The target is flavodoxin from Acuticoccus.

Target sequence: MRNLLVVYFSETGHTARAARDVALRLGGDLDRIVPLMPQKSSPLAKAFAALMGREELVHNPARNPSEYAVVVIASPVWAGRLPPPVRGYLGKVKGRLGAVAFLVTCGGGGTRAAFRCMRDAAGRPPIAQVTITDADRRSGMDAGKLATFADMLREERAAA

Starting minibinder sequence: GLDDLREELRELRERLMPGVDPETALRFLRKARDYFRRQAESDDVSEDEAEKYRAAAETSQEFVEEYEELLA

Predicted structure:
């Protein structure tokens, strides 16, 4: 059994960068969520789609999440909710996840609803969660927050 | 422009709503309308952004009215 997988969805690169940082710190594997039928969408259309709570079809994962002790789900927050491709991934792999952790990126504002959505979609509570805001990135605070998040996962990986 | 945004939302609604019962669809549409209204009134958005949020809220309200008539 492998120790860590970081599964991520990213359109602007912010989430991908955070996901790569965590994977690098912990020697984990990466897997990108790829929508089956990607379309260019305006920011408001993305917010609308996220608020509808629907799943979008995604390509089969390149990595099997059941082979990992911990799976990190890394996602941007759209209108306080999950992007449809992330919901699609979690629906596709539901029941095959061991321990999970959540990493979200957002411009600002609260993420409580997004974490609730992730918990419901993954079917289990996270062992750790972190929010990286635009302000965190501008100030450099994101590095410390990701390091703390990685330390929590390192402890869980050692206990598994 | 705004006409492109309204058309994009109509296409999304048509793509995303099949298989959703009308009462559930109505709840989601009201949430979207309310979200867009709140964003349009936020001090954190530019006037150009606010205009787009108002258009999205109006379009969402049109969808709400269509489903309310369907369920009446």
């Amino acid at each position: 059994m492998r120790n860590l997988l970081v599964v991520y969805f990213s359109e602007t690169g912010h989430t991908a960068r955070a996901a790569r940082d965590v994977a690098l710190r912990l020697g984990g594997d990466l897997d990108r969520i790829v929508p089956l039928m990607p379309q260019k969408s305006s920011p408001l259309a993305k917010a609308f789609a996220a608020l509808m709570g629907r799943e979008e079809l995604v390509h089969n994962p390149a990595r099997n999440p059941s082979e990992y002790a911990v799976v990190v789900i890394a996602s941007p927050v759209w209108a306080g909710r999950l992007p449809p491709p992330v919901r699609g991934y979690l629906g596709k792999v539901k029941g095959r996840l061991g321990a999970v952790a959540f990493l979200v990126t957002c411009g600002g504002g609260g993420t409580r609803a997004a974490f609730r959505c992730m918990r419901d979609a993954a079917g289990r509570p996270p062992i750790a969660q972190v929010t990286i805001t635009d302000a965190d990135r501008r100030s450099g605070m994101d590095a410390g927050k990701l390091a703390t998040f990685a330390d929590m996962l390192r402890e869980e990986r050692a206990a598994a | 422009g705004l006409d492109d945004l309204r058309e994009e939302l109509r296409e999304l609604r048509e793509r995303l709503m099949p298989g959703v019962d009308p009462e559930t669809a109505l709840r989601f549409l009201r949430k979207a309308r309310d979200y867009f209204r709140r964003q349009a009134e936020s001090d954190d958005v530019s006037e150009d952004e606010a205009e787009k949020y108002r258009a999205a809220a109006e379009t969402s309200q049109e969808f709400v009215e269509e489903y309310e008539e369907l369920l009446a």

All structures and outcomes here were computed, and none has been confirmed by experiment.

## Variant 1: positions 5, 9 and 52

For L5V+L9P+K52I, the predicted outcome was a loss of affinity relative to the starting design. In the binder's first helix, L5 had rested on target L44, and L9 on target A45 and F48, while binder K52 only grazed L44. The variant could not be placed reliably on the target. Proline disrupts helices, making L9P a plausible but unproven cause. The starting design remained the running best.

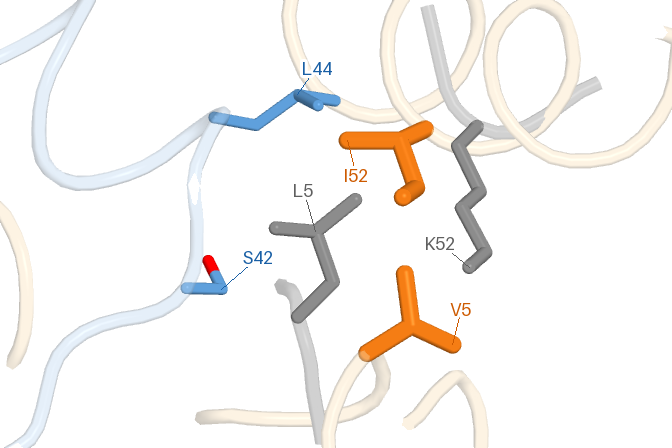
L5V and K52I near target S42 and L44, laid onto the earlier design's pose, with old side chains gray, new ones orange and target residues blue. Here and below, any dashes link polar atoms that lie close in one sampled model; the text goes by what most predictions agree on, which may be fewer bonds.

## Variant 2: positions 9 and 28

The L9M+F28R variant showed better predicted binding. Binder M9 kept the contact with target F48, though not with A45. In the second helix, R28 lay against target M52 as the phenylalanine had, and added a hydrogen bond to its backbone. Arginine may suit this spot because it has both a greasy stem and a polar tip. Both substitutions were carried forward.

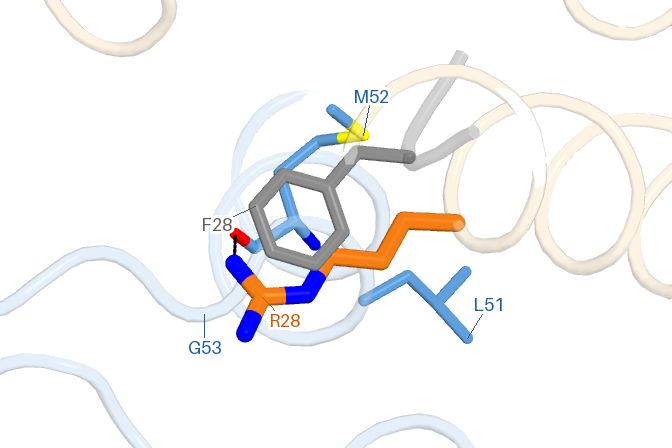
F28R beside target L51, M52 and G53.

## Variant 3: positions 12, 13 and 35

Against the target, the L12H+R13E+Y35F form was predicted to perform better than the running best. Binder H12 preserved leucine's contacts with target A45, F48, A49 and R54, while forming hydrogen bonds to S41 and R54. E13 settled against target F48, which the arginine had only brushed, and F35 met target L51 and A79 just as tyrosine had. Histidine's mix of packing and polar bonding is an attractive explanation, although the substitutions were not separated. All three were kept.

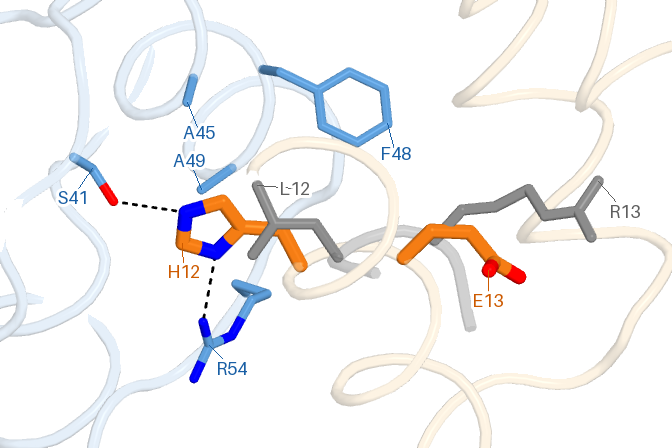
L12H and R13E with target S41, A45, F48, A49 and R54.

## Variant 4: positions 18 and 60

As a variant of the running best, P18I+S60A was a much weaker predicted binder. Neither proline nor isoleucine at binder loop position 18 made lasting contact with the target, and S60A, in the third helix, removed only a faint touch on target F48. The contacts do not explain so large a drop. Both substitutions were discarded.

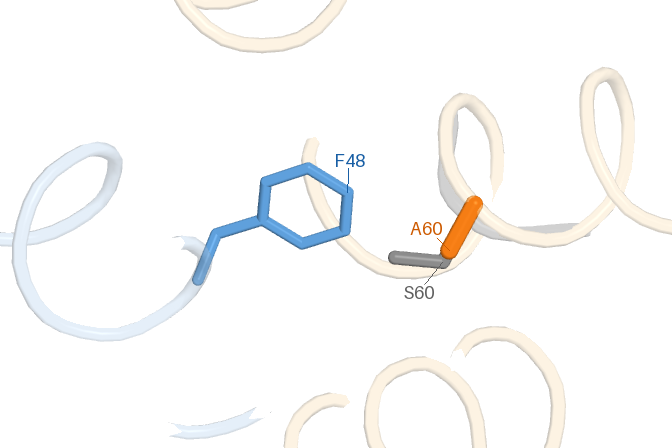
S60A near target F48.

## Variant 5: positions 9 and 18

The thing to know about M9L+P18I is that it greatly weakened the modelled interaction. Binder M9 had leaned on target F48, and the variant had no dependable bound arrangement. Leucine had been workable at position 9 in the starting design, and P18I had now featured in two large losses. The proline may help shape the binder's loop, though it was never changed alone.

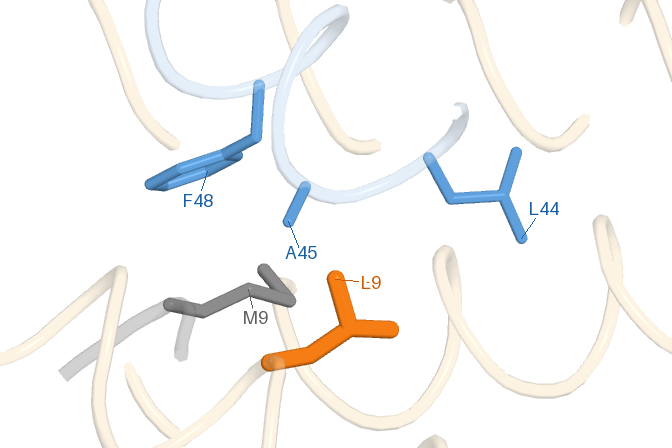
M9L with target L44, A45 and F48.

## Variant 6: positions 29 and 31

Judged against the running best, the L29A+K31E variant's predicted hold on the target was firmer. Binder K31 had sat at the fringe of target R81, positive beside positive, whereas E31 formed a salt bridge with it. The smaller A29 gave up target F48 but still touched M52. The charge reversal plausibly outweighed that lost packing, along with a new approach of binder R28 to the similarly charged target R87. This pair joined the running best.

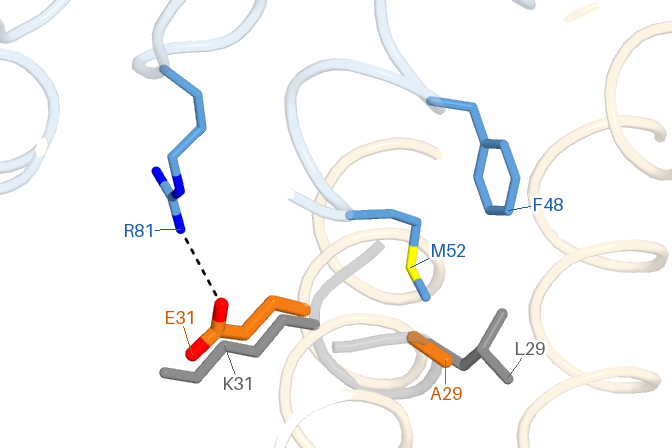
L29A and K31E with target F48, M52 and R81.

## Variant 7: positions 9, 28 and 35

For M9L+R28L+F35Y, the predicted outcome was a large loss of affinity, and no trustworthy complex emerged. In the running best, binder M9 touched target A45 and F48, R28 bonded to the backbone of target M52, and F35 covered target L51 and A79. L9 and Y35 had both worked in the starting design, so suspicion falls on L28, whose side chain cannot form hydrogen bonds.

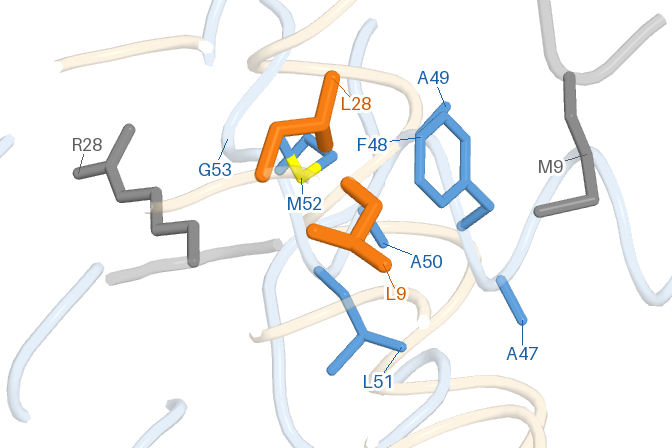
R28L and M9L, laid onto the earlier design's pose, near target F48, L51 and M52.

## Variant 8: positions 25 and 63

The A25E+F63I variant showed far poorer predicted binding, with no well-defined position on the target. Binder F63 had reached from the third helix to target F48, and A25 had lightly touched target M52. Losing the aromatic ring could have hurt, as could putting a charge beside that hydrophobic methionine.

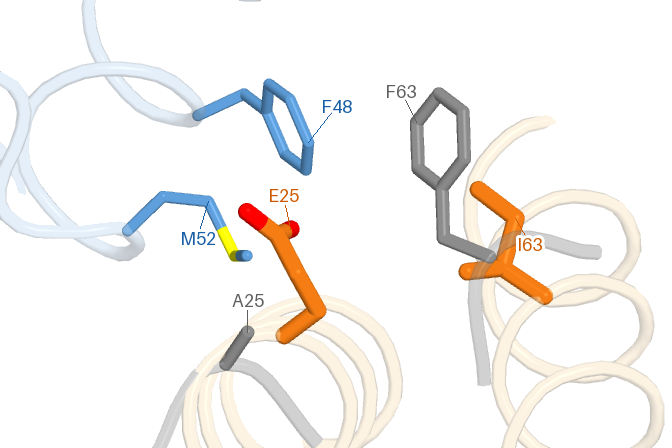
F63I and A25E, laid onto the earlier design's pose, with target F48 and M52.

## Variant 9: positions 8 and 13

Against the target, the E8K+E13Q form was predicted to perform worse than the running best. Binder E8 had accepted hydrogen bonds from the side chain and backbone of target S42. Lysine cannot accept such bonds, and K8 merely skimmed target K40, S41 and A45. Binder H12 also lost its bond to S41, and M9 its contact with A45. Since Q13 still met target F48, position 8 was the likelier cause.

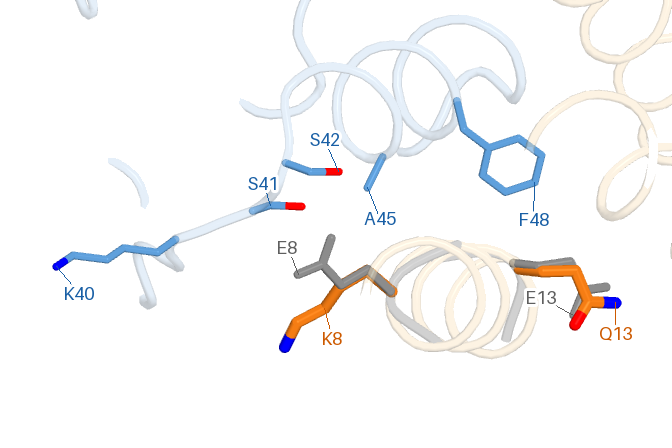
E8K and E13Q with target K40, S41, S42, A45 and F48.

## Variant 10: positions 28 and 29

As a variant of the running best, R28L+A29V was a much weaker predicted binder. Both new side chains touched target M52, but the hydrogen bond to its backbone was gone. Further away, binder L5 and M9 lost target A45, and L16 lost target R54. Removing the like-charge pairing with target R87 did not compensate, which suggests that arginine's bond was worth that cost.

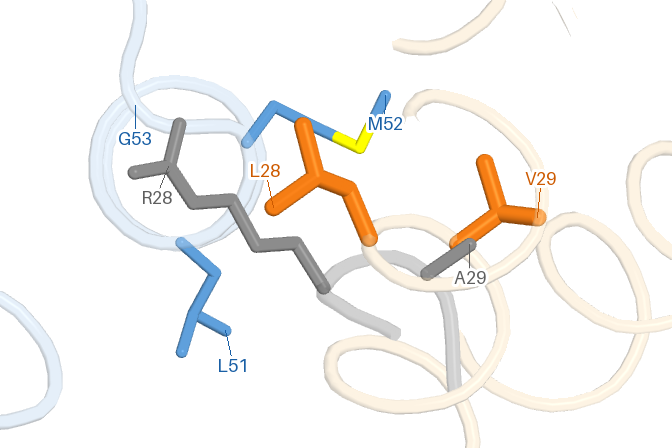
R28L and A29V beside target L51, M52 and G53.

## Variant 11: positions 35 and 60

The thing to know about F35I+S60F is that it sharply weakened the modelled interaction, leaving the binder's placement uncertain. Binder F35 had spanned target L51 and A79, which the shorter, branched isoleucine may do poorly. A bulky ring at binder position 60, where serine just reached target F48, could also have crowded the interface.

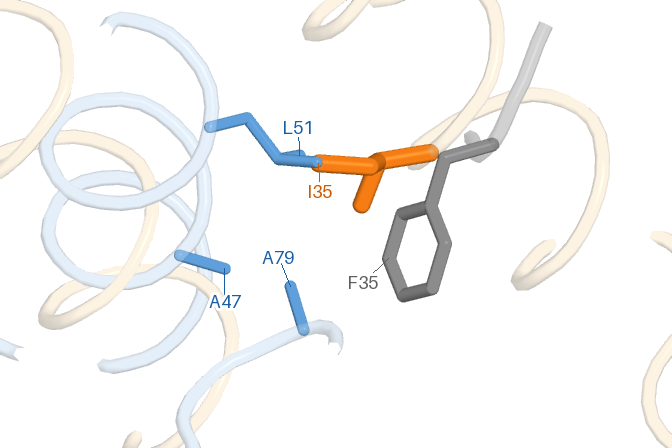
F35I, laid onto the earlier design's pose, with target A47, L51 and A79.

## Variant 12: positions 35 and 60 again

Judged against the running best, the F35I+S60D variant's predicted hold was far looser, again without a credible complex. The shared F35I could explain both results. However, alanine, phenylalanine and aspartate at binder position 60 had all accompanied large losses, so the serine near target F48 might matter more than its slight contact implies.

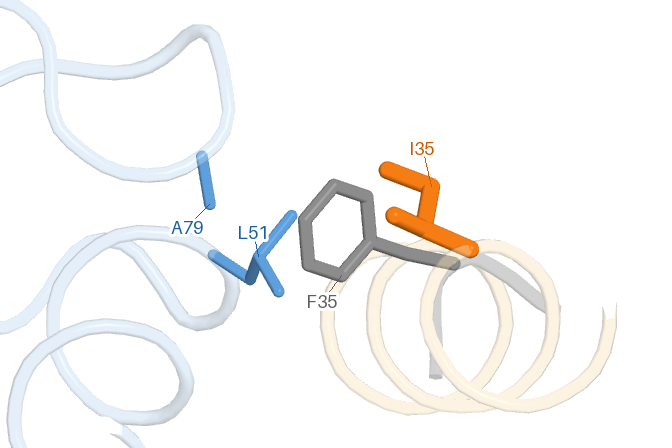
F35I, laid onto the earlier design's pose, with target L51 and A79.

## Variant 13: positions 12 and 35

For H12A+F35Y, the predicted outcome was a loss of affinity. Binder A12 retained only target F48, giving up the hydrogen bonds to S41 and R54 and the packing against A45 and A49. Binder M9 slipped off A45 too. Y35 preserved the contacts with target L51 and A79, so the missing histidine probably accounted for the decline.

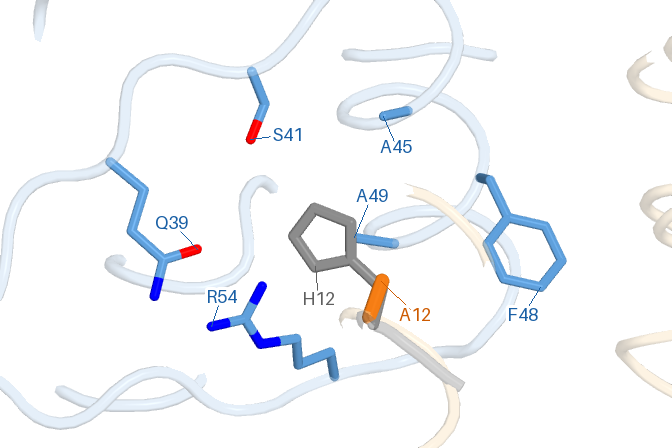
H12A with target S41, A45, F48, A49 and R54.

## Variant 14: positions 9 and 31

The M9Q+E31N variant showed much poorer predicted binding, and its docking was unresolved. Glutamine brought a polar group to where binder M9 had met the nonpolar target A45 and F48. Neutral asparagine could not reproduce binder E31's salt bridge to target R81. Either change could have contributed.

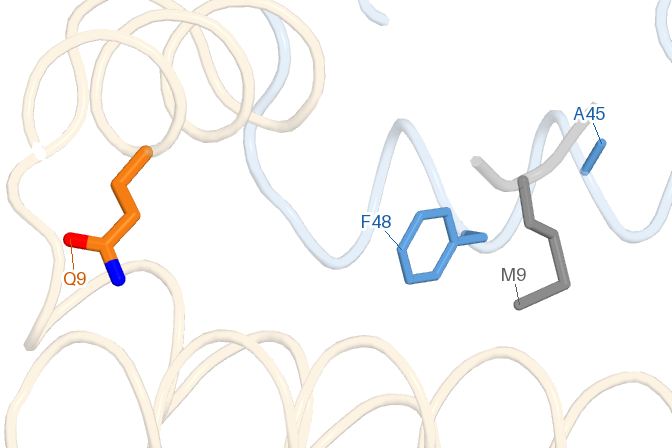
M9Q, laid onto the earlier design's pose, with target A45 and F48.

## Variant 15: positions 15 and 35

Against the target, the R15Q+F35W form was predicted to perform on a par with the running best. Binder Q15 replaced a like-charge encounter with target R54 by hydrogen bonds to R54 and Q39. W35 covered target L51 and A79, suggesting room for a larger ring. The extra bonds brought no clear net benefit, and neither substitution was adopted.

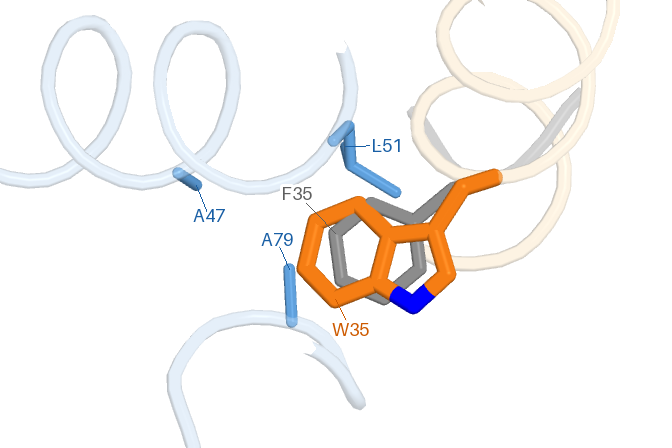
F35W with target A47, L51 and A79.

## Variant 16: positions 12 and 35 again

As a variant of the running best, H12N+F35Y was a weaker predicted binder. Y35 kept its usual contacts, but N12 only brushed target S41 and A45, without histidine's hydrogen bonds. Binder E13 and R15 found salt bridges to target R54 and E56 respectively, while binder L16 lost target M52. Polarity alone seems insufficient at position 12, where the ring's size probably matters too.

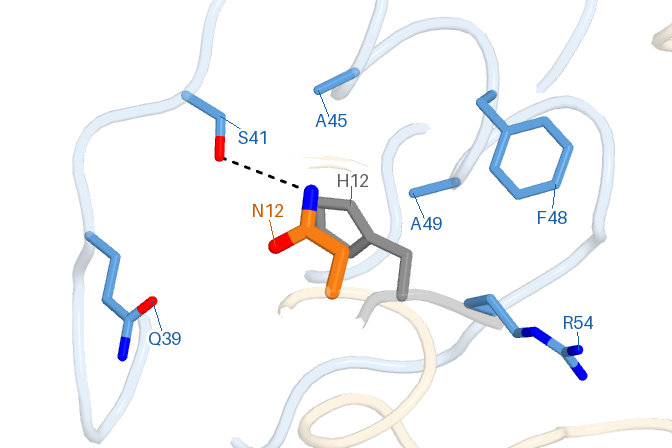
H12N with target S41, A45, F48, A49 and R54.

## Variant 17: positions 8 and 63

The thing to know about E8D+F63D is that it severely weakened the modelled interaction, with no convincing placement on the target. Aspartate keeps binder E8's charge but may be too short to reach target S42. At binder position 63, it put a charge where a ring had met target F48, which is likely to be costly.

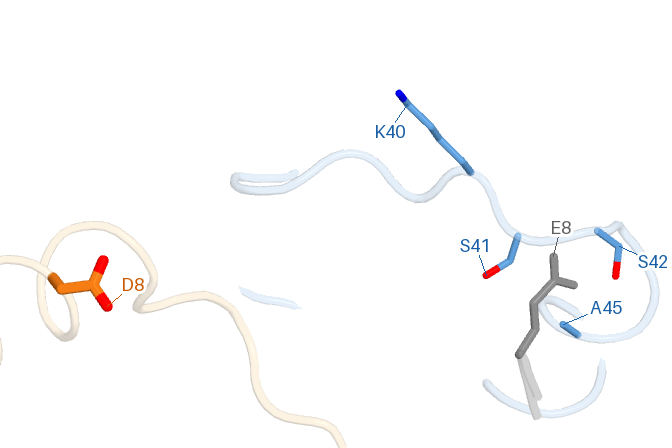
E8D, laid onto the earlier design's pose, with target K40, S41, S42 and A45.

## Variant 18: positions 13 and 15

Judged against the running best, the E13G+R15N variant's predicted hold was neither firmer nor looser. Binder G13 made only marginal contact with target F48, and N15 with target R54, where the old side chains had rested more fully. Both positions therefore appear forgiving. The running best stayed as it was.

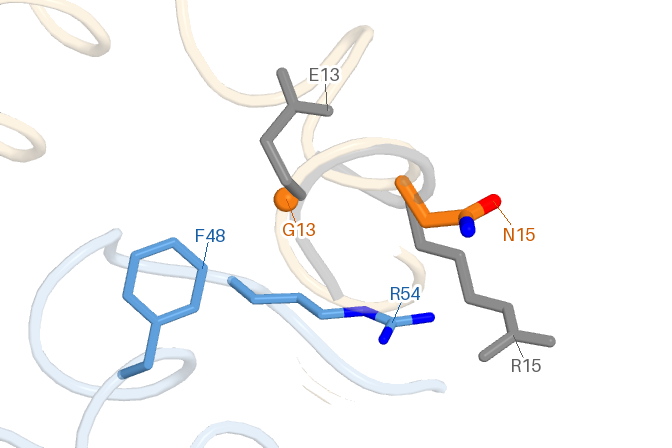
R15N and E13G with target F48 and R54.

## Variant 19: positions 28 and 35

For R28L+F35V, the predicted outcome was a large loss of affinity, without a reliable bound structure. The substitutions removed both the side chain that bonded to target M52's backbone and the ring that covered target L51 and A79. Every variant with R28L, or with a branched aliphatic residue at binder position 35, fared much worse, though always alongside other changes.

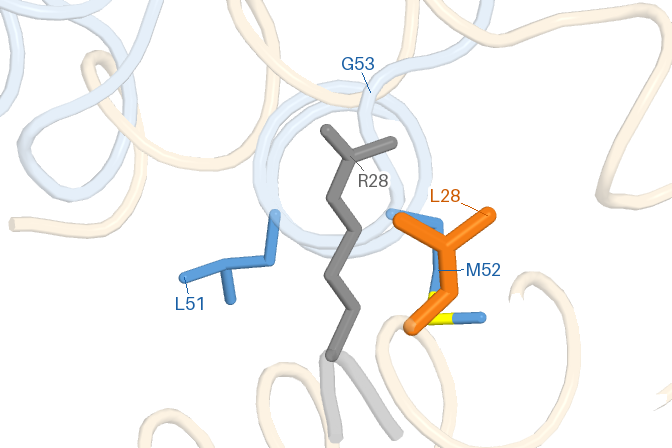
R28L, laid onto the earlier design's pose, with target L51, M52 and G53.

## What this target wants from a binder

The best design overall was variant 6, carrying L9M+L12H+R13E+F28R+L29A+K31E+Y35F. It had a confidently modelled interface and far better predicted binding than the start.

Final sequence: GLDDLREEMREHEERLMPGVDPETALRRAREARDFFRRQAESDDVSEDEAEKYRAAAETSQEFVEEYEELLA

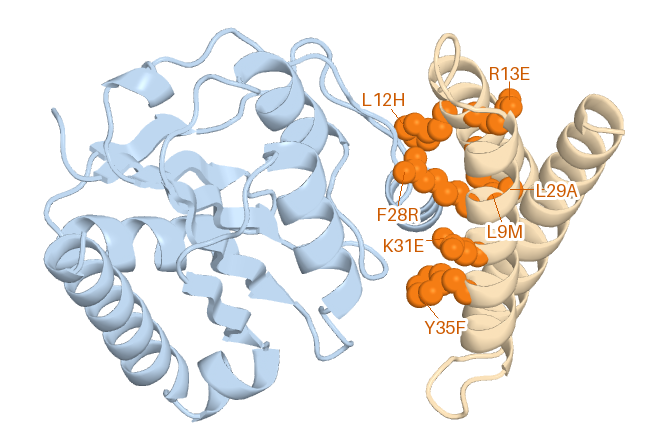
The whole final complex, with the target pale blue, the binder pale orange and side chains that differ from the start as orange spheres.

The predictions favor a hydrophobic cradle for the target helix running from L44 to M52. Binder M9, A32, F36 and F63 surround target F48, binder L5 and Y53 cover L44, and binder L16 and A29 meet M52. Against target L51 and A79, binder position 35 appears to need an aromatic ring, with phenylalanine retained and tyrosine or tryptophan also fitting.

Around that core, the predictions favor polar side chains matched to specific partners: glutamate at binder position 8 for target S42, histidine at 12 for S41 and R54, arginine at 28 for the M52 backbone, and glutamate at 31 for R81. Binder positions 13 and 15 look the most open to change.

Because substitutions always came in groups, the cautions are inferences. The predictions argue against proline or glutamine at binder position 9, lysine or aspartate at 8, small residues at 12, leucine at 28, and losing the rings at 35 or 63. They also favor leaving binder P18, A25 and S60 alone, even though these make little or no contact with the target.